The target is a bacterial ABM domain-containing protein.

Target sequence: MVLEVALIDILPGNEDAFAAAYAEGHKLLVGTPGCRSVRMTRGVESPSRFVLLVEWDSVEAHEQNFRASDRFTRWRELIGPHFAAPPRVEHFVDVAV

Starting antibody Fv, numbered sequentially along each chain: VH: QVQLQQWGAGLLKPSETLSLTCAVYGGSLRDYFWSWIRQPPGKGLEWIGEIQHPGHTNYNPSLKSRVTMSVDTSKNQFSLKVSSVTAADTAVYFCARSAENMFNLDVWGKGTTVTVSS VL: QSVLTQPPSASGTPGQRVSISCSGSSSLLGGNPVWWYQQLPGTAPKLLIFGNNQRPSGVPDRFSGSKSGTSASLAISGLRSEDEADYYCAAQKFGKMLIVFGTGTKVTVL

Computed backbone of the complex, before any changes:
């Protein structure tokens, strides 16, 4: 299990349109095989910055079941126009306590 | 820096199939969309379509019935075919890259001139 | 149909400001951002502006963009002879994977 962290900078003034588009985009992520949870967060200090948090079974599940699929094409159609820069995406594992 | 080199047959007869190839240097096919754009002589730009590694495509509806795109991962290349060409398909054809989540065509090939005889 | 309309030409003398309009339907320019491309003679287009008014790295700040409603504009301040080129706006048709380019504007430096 890995956590995808996507840093998303949105064009200033497009934040509400992005959030509305994400409501549809959320369904594409939740319905993806290997997706365990999805959470979109908005910056308090920087309201045009968002962080998407997705739990995946594996990096391979994210890449093969979402990024390499028609779901990703539809995702890009919905939210891509609002980006100020390409999202920065990395995957993380828990640090044991 | 990513660079695109493109090639293909430049002179075709009507009803033939146009076939162009674009090679990617200094980067990978992954995480990007790869587009073809054409420009008829003295006219503007027309987006033909795009392909995402490993093979998902989106085509301009006006050309969709005649267009096929493909990737060759082992050669780091992507290709365009346009079937049943006519003189209206005479143009300079460009390959280009966009970031996976954006529509910015930020890297372009130098163009290949394709002439379809009348 | 889905068309982005630009004036066919614009001109100015060195140092002047030149503006190029781009207009279209709400399905092209309503809520969607505009892109601008520069095409120098005999070359491929180059991305000049994205997201209405954002400049990629390496694009001089004398190039600026704006959008209001279904109308967008590219401005070139401090016009230079090297700015003589064709300029195209572009947009994504709302709800579709279709990029539409404008009719193009030839800028001449007198």
């Amino acid at each position: 299990m890995v956590l995808e962290v996507a840093l998303i900078d949105i064009l200033p003034g497009n934040e509400d349109a992005f959030a509305a588009a994400y409501a549809e985009g959320h369904k594409l992520l939740v319905g993806t095989p290997g997706c365990r949870s999805v959470r979109m967060t908005r910056g308090v200090e920087s309201p045009s910055r968002f962080v998407l948090l997705v739990e995946w079974d594996s990096v391979e599940a994210h890449e093969q079941n979402f990024r390499a699929s028609d779901r990703f094409t539809r995702w890009r159609e919905l939210i891509g126009p609002h980006f100020a820069a390409p999202p920065r995406v990395e995957h993380f594992v828990d640090v044991a306590v | 820096q990513v660079q695109l080199q493109q090639w293909g047959a430049g002179l075709l007869k009507p009803s033939e199939t146009l076939s162009l190839t674009c090679a990617v240097y200094g980067g990978s096919l992954r995480d990007y969309f790869w587009s073809w754009i054409r420009q008829p002589p003295g006219k503007g730009l027309e987006w033909i379509g795009e392909i995402q590694h490993p093979g998902h495509t989106n085509y301009n509806p006006s050309l969709k019935s005649r267009v096929t795109m493909s990737v060759d991962t082992s050669k780091n290349q992507f290709s365009l075919k346009v079937s049943s060409v006519t003189a209206a398909d005479t143009a300079v054809y460009f390959c280009a890259r966009s970031a996976e989540n954006m529509f910015n065509l930020d890297v372009w090939g130098k163009g290949t001139t394709v002439t379809v005889s009348s | 149909q889905s068309v982005l309309t630009q004036p066919p030409s614009a001109s100015g003398t060195p140092g002047q400001r030149v503006s190029i309009s781009c207009s279209g339907s709400s399905s092209l320019l309503g809520g969607n951002p505009v892109w601008w491309y520069q095409q120098l003679p005999g070359t491929a287009p180059k991305l000049l502006i994205f997201g209405n008014n954002q400049r990629p790295s390496g694009v001089p700040d004398r190039f600026s963009g704006s959008k209001s409603g279904t109308s967008a504009s590219l401005a070139i301040s401090g016009l230079r002879s090297e700015d003589e080129a064709d300029y195209y706006c572009a947009a994504q048709k709302f709800g579709k994977m279709l990029i539409v380019f404008g009719t193009g504007t030839k800028v001449t430096v007198l």

All structures and outcomes here come from computation, not from experiment.

## Trial 1

Is VH E50Y likely to strengthen binding?

No, it probably weakens it. VH Glu50, in CDR-H2, forms a salt bridge with target Arg76, whereas the tyrosine cannot be placed reliably. Losing the charge pair is a plausible cause. The starting design remains the incumbent, the best so far.

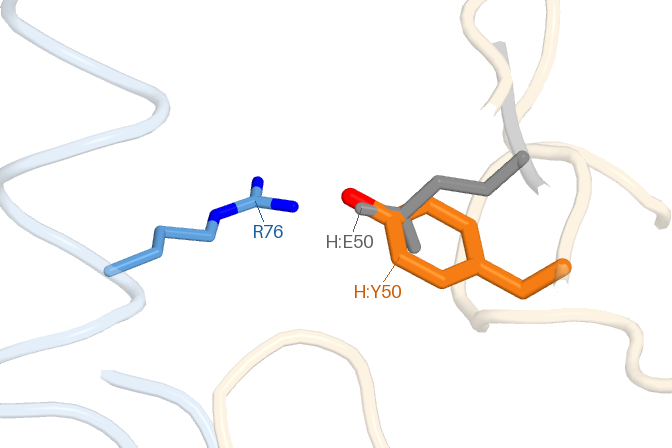
VH E50Y beside target Arg76, with the old side chain gray, the new one orange and target residues blue. In every panel, a dashed line is a polar contact in that particular model; some don't hold up in repeat predictions, and the text doesn't count them.

## Trial 2

Is VH R30Y predicted to hurt binding?

No, it is essentially neutral, and the incumbent stays. Neither residue at this CDR-H1 position keeps a steady hold on the target in this design.

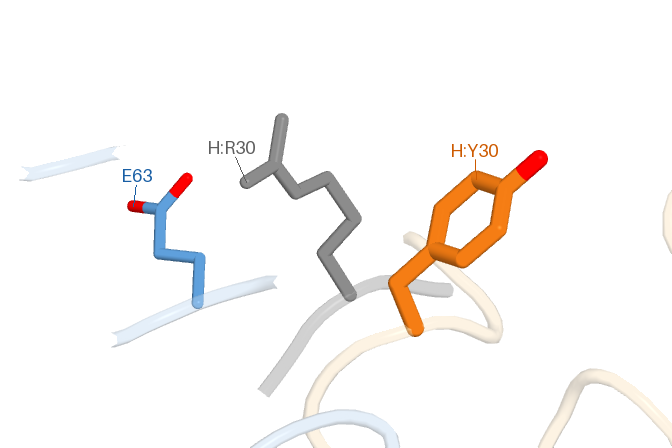
VH R30Y with target Glu63.

## Trial 3

What's the verdict on VH N101T?

Unfavorable, with weaker predicted binding. VH Asn101, in CDR-H3, rests against target Phe72, Phe83 and Pro87. Threonine's branched shape may fit less well, though its placement is uncertain. Asparagine stays.

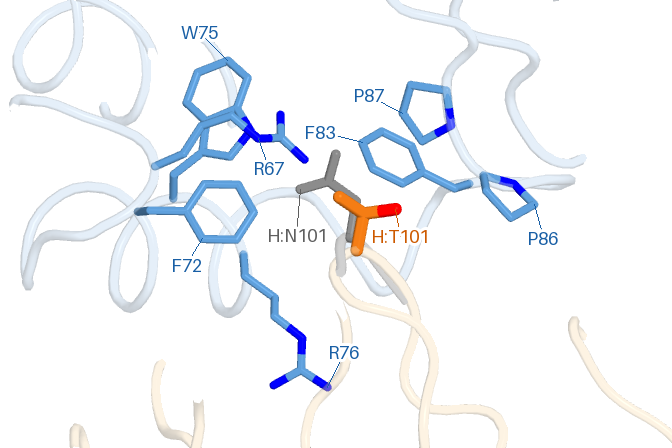
VH N101T with target residues including Phe72, Phe83 and Pro87.

## Trial 4

Might the VL F50M variant be expected to bind more poorly?

Yes, poorer binding is expected, so it is dropped. The framework residue VL Phe50 only grazes target Ala84, and methionine has no well-defined position. So slight a contact does not explain the loss.

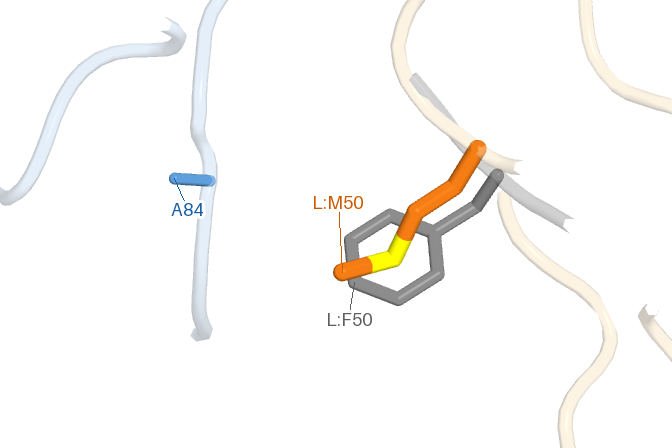
VL F50M with target Ala84.

## Trial 5

What is the predicted effect of VH P54L on binding?

Improvement. Proline at this CDR-H2 position makes no lasting target contact, while leucine reaches target Ala68, probably adding useful nonpolar packing. Elsewhere, VH Asn58 gains a hydrogen bond to target Thr73, although VH Arg30 nears the like-charged target Arg67 and VL Pro33 leaves target Leu11. This variant becomes the incumbent.

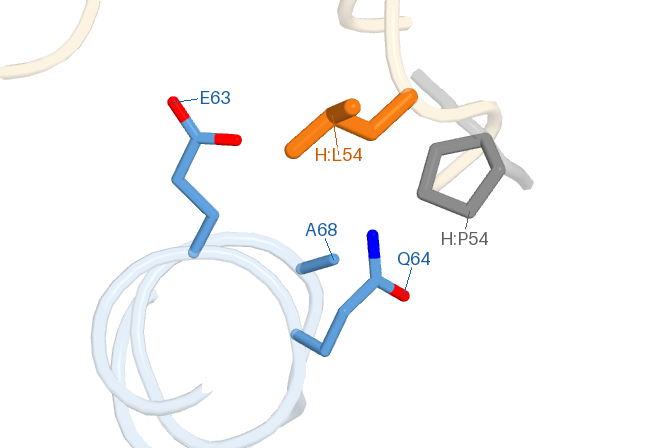
VH P54L with target Glu63, Gln64 and Ala68.

## Trial 6

Is VH Q52N likely to strengthen binding?

No, it probably weakens it. Both amides hydrogen-bond from CDR-H2 to the backbone of target Arg67, but the shorter asparagine may shift its neighbors to do so. VH His56 trades its hydrogen bond to target Asp70 for one to the backbone of target Ser69, and VH Ser98 loses its bond to target Arg76, while VH Leu54 gains contact with target Arg67. Glutamine stays.

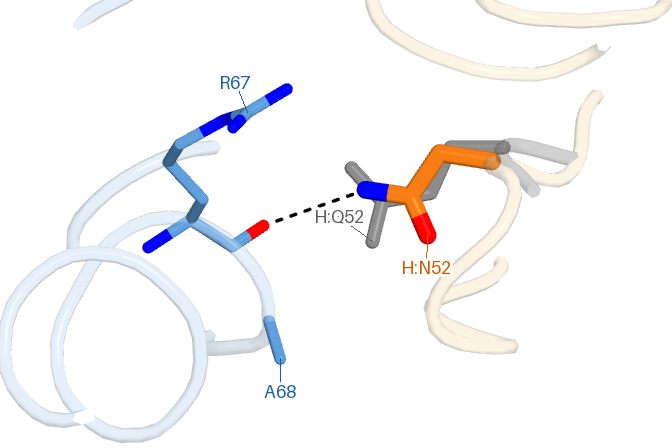
VH Q52N with target Arg67 and Ala68.

## Trial 7

Before VL M97G goes on an order sheet, is it predicted to hurt binding?

No, it is predicted to help. Glycine gives up methionine's packing against target Glu77 but keeps the backbone hydrogen bond to it. Nearby in CDR-L3, VL Phe94 now meets target Glu77 and Leu78, and the VL Gly95 backbone bonds to that glutamate, though VH Phe103 loses contact with target Pro81. Removing the side chain may let the loop settle closer. The mutation joins VH P54L in the incumbent.

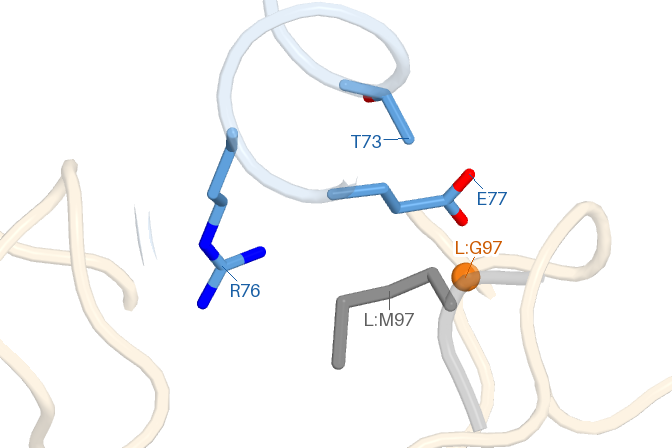
VL M97G with target Thr73, Arg76 and Glu77.

## Trial 8

What's the verdict on VH L54Y?

Favorable: predicted binding improves. In the incumbent, VH Leu54 lies against target Glu63 and Ala68, and tyrosine adds target Arg67. Its broad ring probably covers this helical surface better. The like-charge pairing of VH Arg30 with target Arg67 disappears, but so do the VH Asp31 salt bridge to that target residue and the VH Gln52 contact with target Ala68. The incumbent now carries VH Tyr54 and VL Gly97.

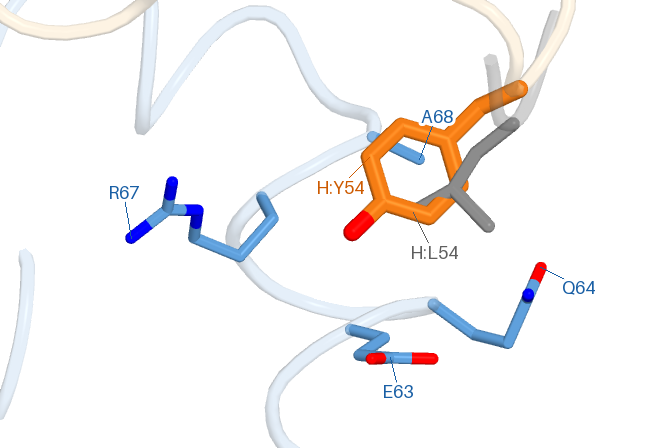
VH L54Y with target Glu63, Gln64, Arg67 and Ala68.

## Trial 9

Might the VL G97R variant be expected to bind more poorly?

Yes, poorer binding is expected. Arginine forms a salt bridge with target Asp70 and touches target Thr73, but it sits near the positive target Arg74 and loses the backbone bond to target Glu77. VH His56 also lets go of target Ala68, Ser69 and Asp70. Repulsion and crowding may outweigh the gains, which include a VH His56 hydrogen bond to target Thr73. Glycine stays.

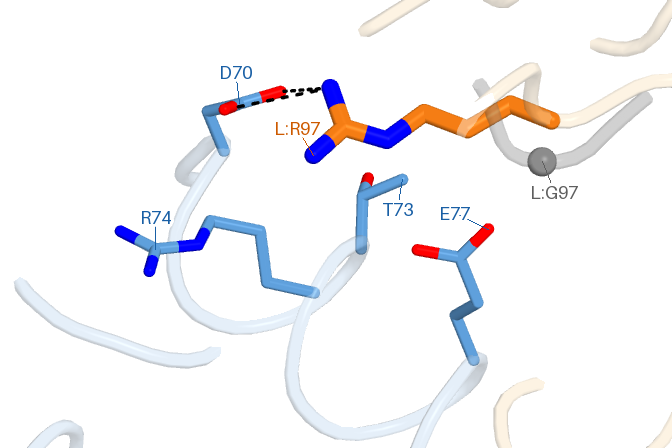
VL G97R with target Asp70, Thr73, Arg74 and Glu77.

## Trial 10

In brief, what is the predicted effect of VL Q92R on binding?

A steep decline. VL Gln92, in CDR-L3, lies against target Glu77 and hydrogen-bonds to its backbone. Arginine keeps both interactions and adds a salt bridge there, so the contacts do not explain the result. Glutamine is retained.

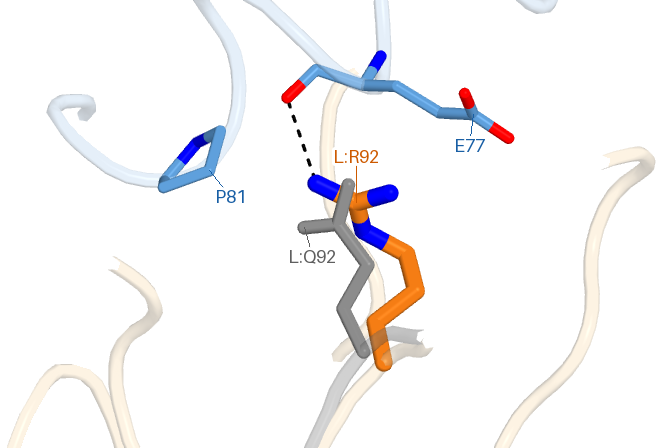
VL Q92R with target Glu77 and Pro81.

## Trial 11

Is VL G95L likely to strengthen binding?

No, it is probably neutral. This CDR-L3 position bonds to target Glu77 through its backbone, which leucine can also do, and the added side chain finds no target partner. The incumbent stands.

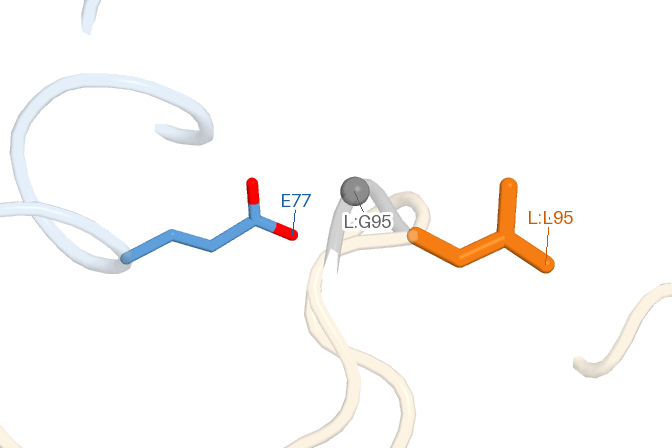
VL G95L with target Glu77.

## Trial 12

Is VL P33F predicted to hurt binding?

No, it is essentially neutral. VL Pro33, in CDR-L1, touches target Pro81. Phenylalanine also reaches target Leu11, Asn14 and His82, and VL Trp35 gains contact with target Pro81. The wider footprint brings no evident benefit, so proline stays.

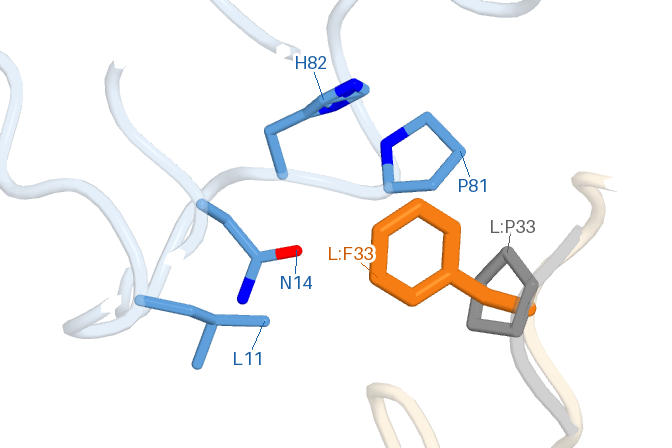
VL P33F with target Leu11, Asn14, Pro81 and His82.

## Trial 13

What's the verdict on VL K96Y?

Neutral: predicted binding is about the same. Either residue bonds to target Glu77 through the CDR-L3 backbone, suggesting that lysine's charge matters little. The incumbent is unchanged.

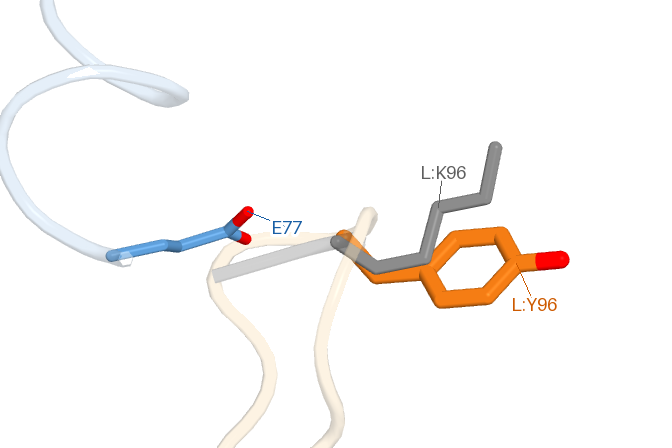
VL K96Y with target Glu77.

## Trial 14

Might the VL K93R variant be expected to bind more poorly?

No, similar binding is expected. Both CDR-L3 residues are positive and only brush target Glu77, so little changes. Lysine stays.

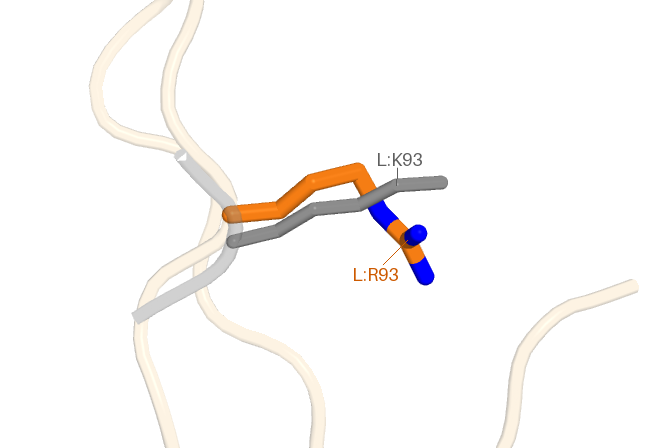
VL K93R, with no target residue near enough to draw.

## Trial 15

What is the predicted effect of VL P33T on binding?

Negligible. Threonine preserves proline's contact with target Pro81. Taken with the phenylalanine result, this suggests a tolerant position. The incumbent holds.

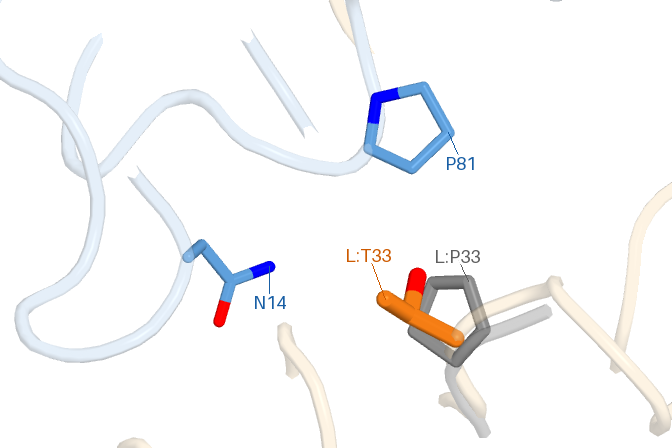
VL P33T with target Asn14 and Pro81.

## Trial 16

Is VH Y54E likely to strengthen binding?

No, it probably weakens it greatly. Glutamate still touches target Ala68 but loses the ring's packing against target Glu63 and Arg67, and it puts a negative charge beside target Glu63. Repulsion and lost coverage probably outweigh gains elsewhere, such as a VH His56 hydrogen bond to target Thr73. Tyrosine stays.

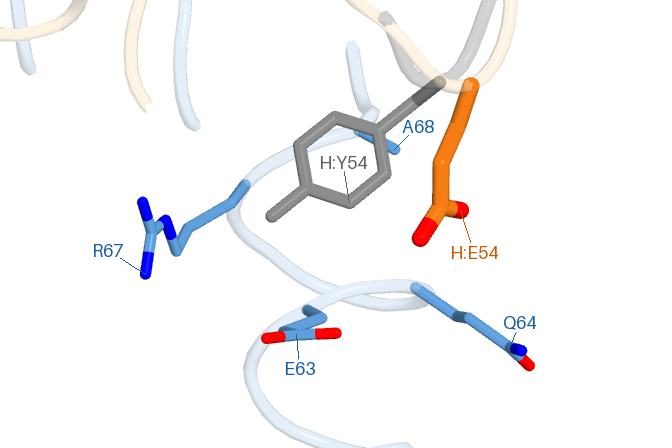
VH Y54E with target Glu63, Gln64, Arg67 and Ala68.

## Trial 17

Is VH N101L predicted to hurt binding?

Yes, predicted binding suffers. Leucine meets target Phe72, Phe83 and Pro87 just as asparagine does. Elsewhere, VH Asp31 gains a salt bridge with target Arg67, and VL Gly95 loses its backbone bond to target Glu77. The local contacts offer no explanation, but since threonine also fares worse, asparagine may support the loop's shape. It is kept.

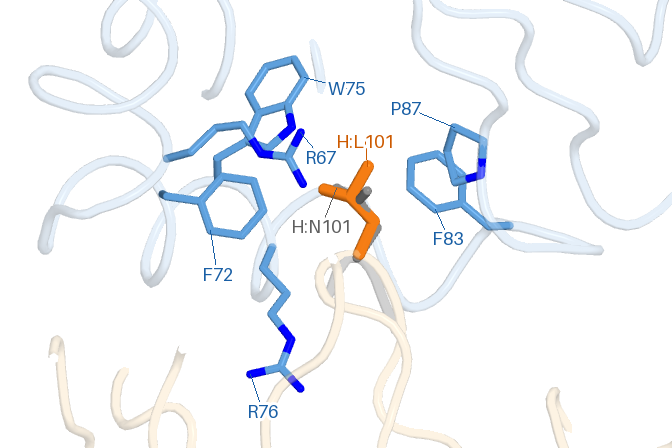
VH N101L with target residues including Phe72, Phe83 and Pro87.

## The overall best

The best design comes from trial 8. It differs from the start by VH P54Y and VL M97G and is predicted to bind far better, with a confidently modelled interface.

Its sequence: VH: QVQLQQWGAGLLKPSETLSLTCAVYGGSLRDYFWSWIRQPPGKGLEWIGEIQHYGHTNYNPSLKSRVTMSVDTSKNQFSLKVSSVTAADTAVYFCARSAENMFNLDVWGKGTTVTVSS VL: QSVLTQPPSASGTPGQRVSISCSGSSSLLGGNPVWWYQQLPGTAPKLLIFGNNQRPSGVPDRFSGSKSGTSASLAISGLRSEDEADYYCAAQKFGKGLIVFGTGTKVTVL

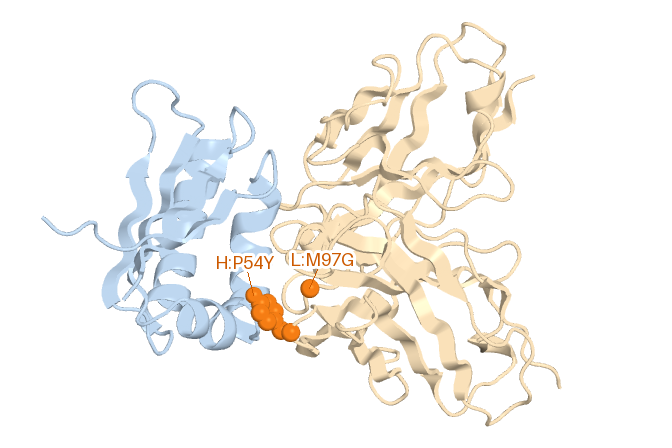
The whole complex, with the target pale blue, the binder pale orange and side chains that differ from the start as orange spheres.

## What this target wants

The modelled interface centers on a target helix. Target Arg76 pairs with VH Glu50, hydrogen-bonds to CDR-H3 and contacts VH Phe33 and Phe103. Target Glu77 is held by VL Gln92 and the backbone of VL positions 95 to 97.

The predictions favor an acidic side chain at VH 50, glutamine at VH 52 and VL 92, and asparagine at VH 101 despite its nonpolar partners. They also favor a large, uncharged side chain at VH 54, with tyrosine the best tried, and glycine at VL 97. VH 30 and VL 33, 93, 95 and 96 tolerate the mutations tested without benefit.

The predictions weigh most against negative charge at VH 54 and arginine at VL 92, and also against long side chains at VL 97. An extra salt bridge or a wider contact patch does not by itself improve predicted binding.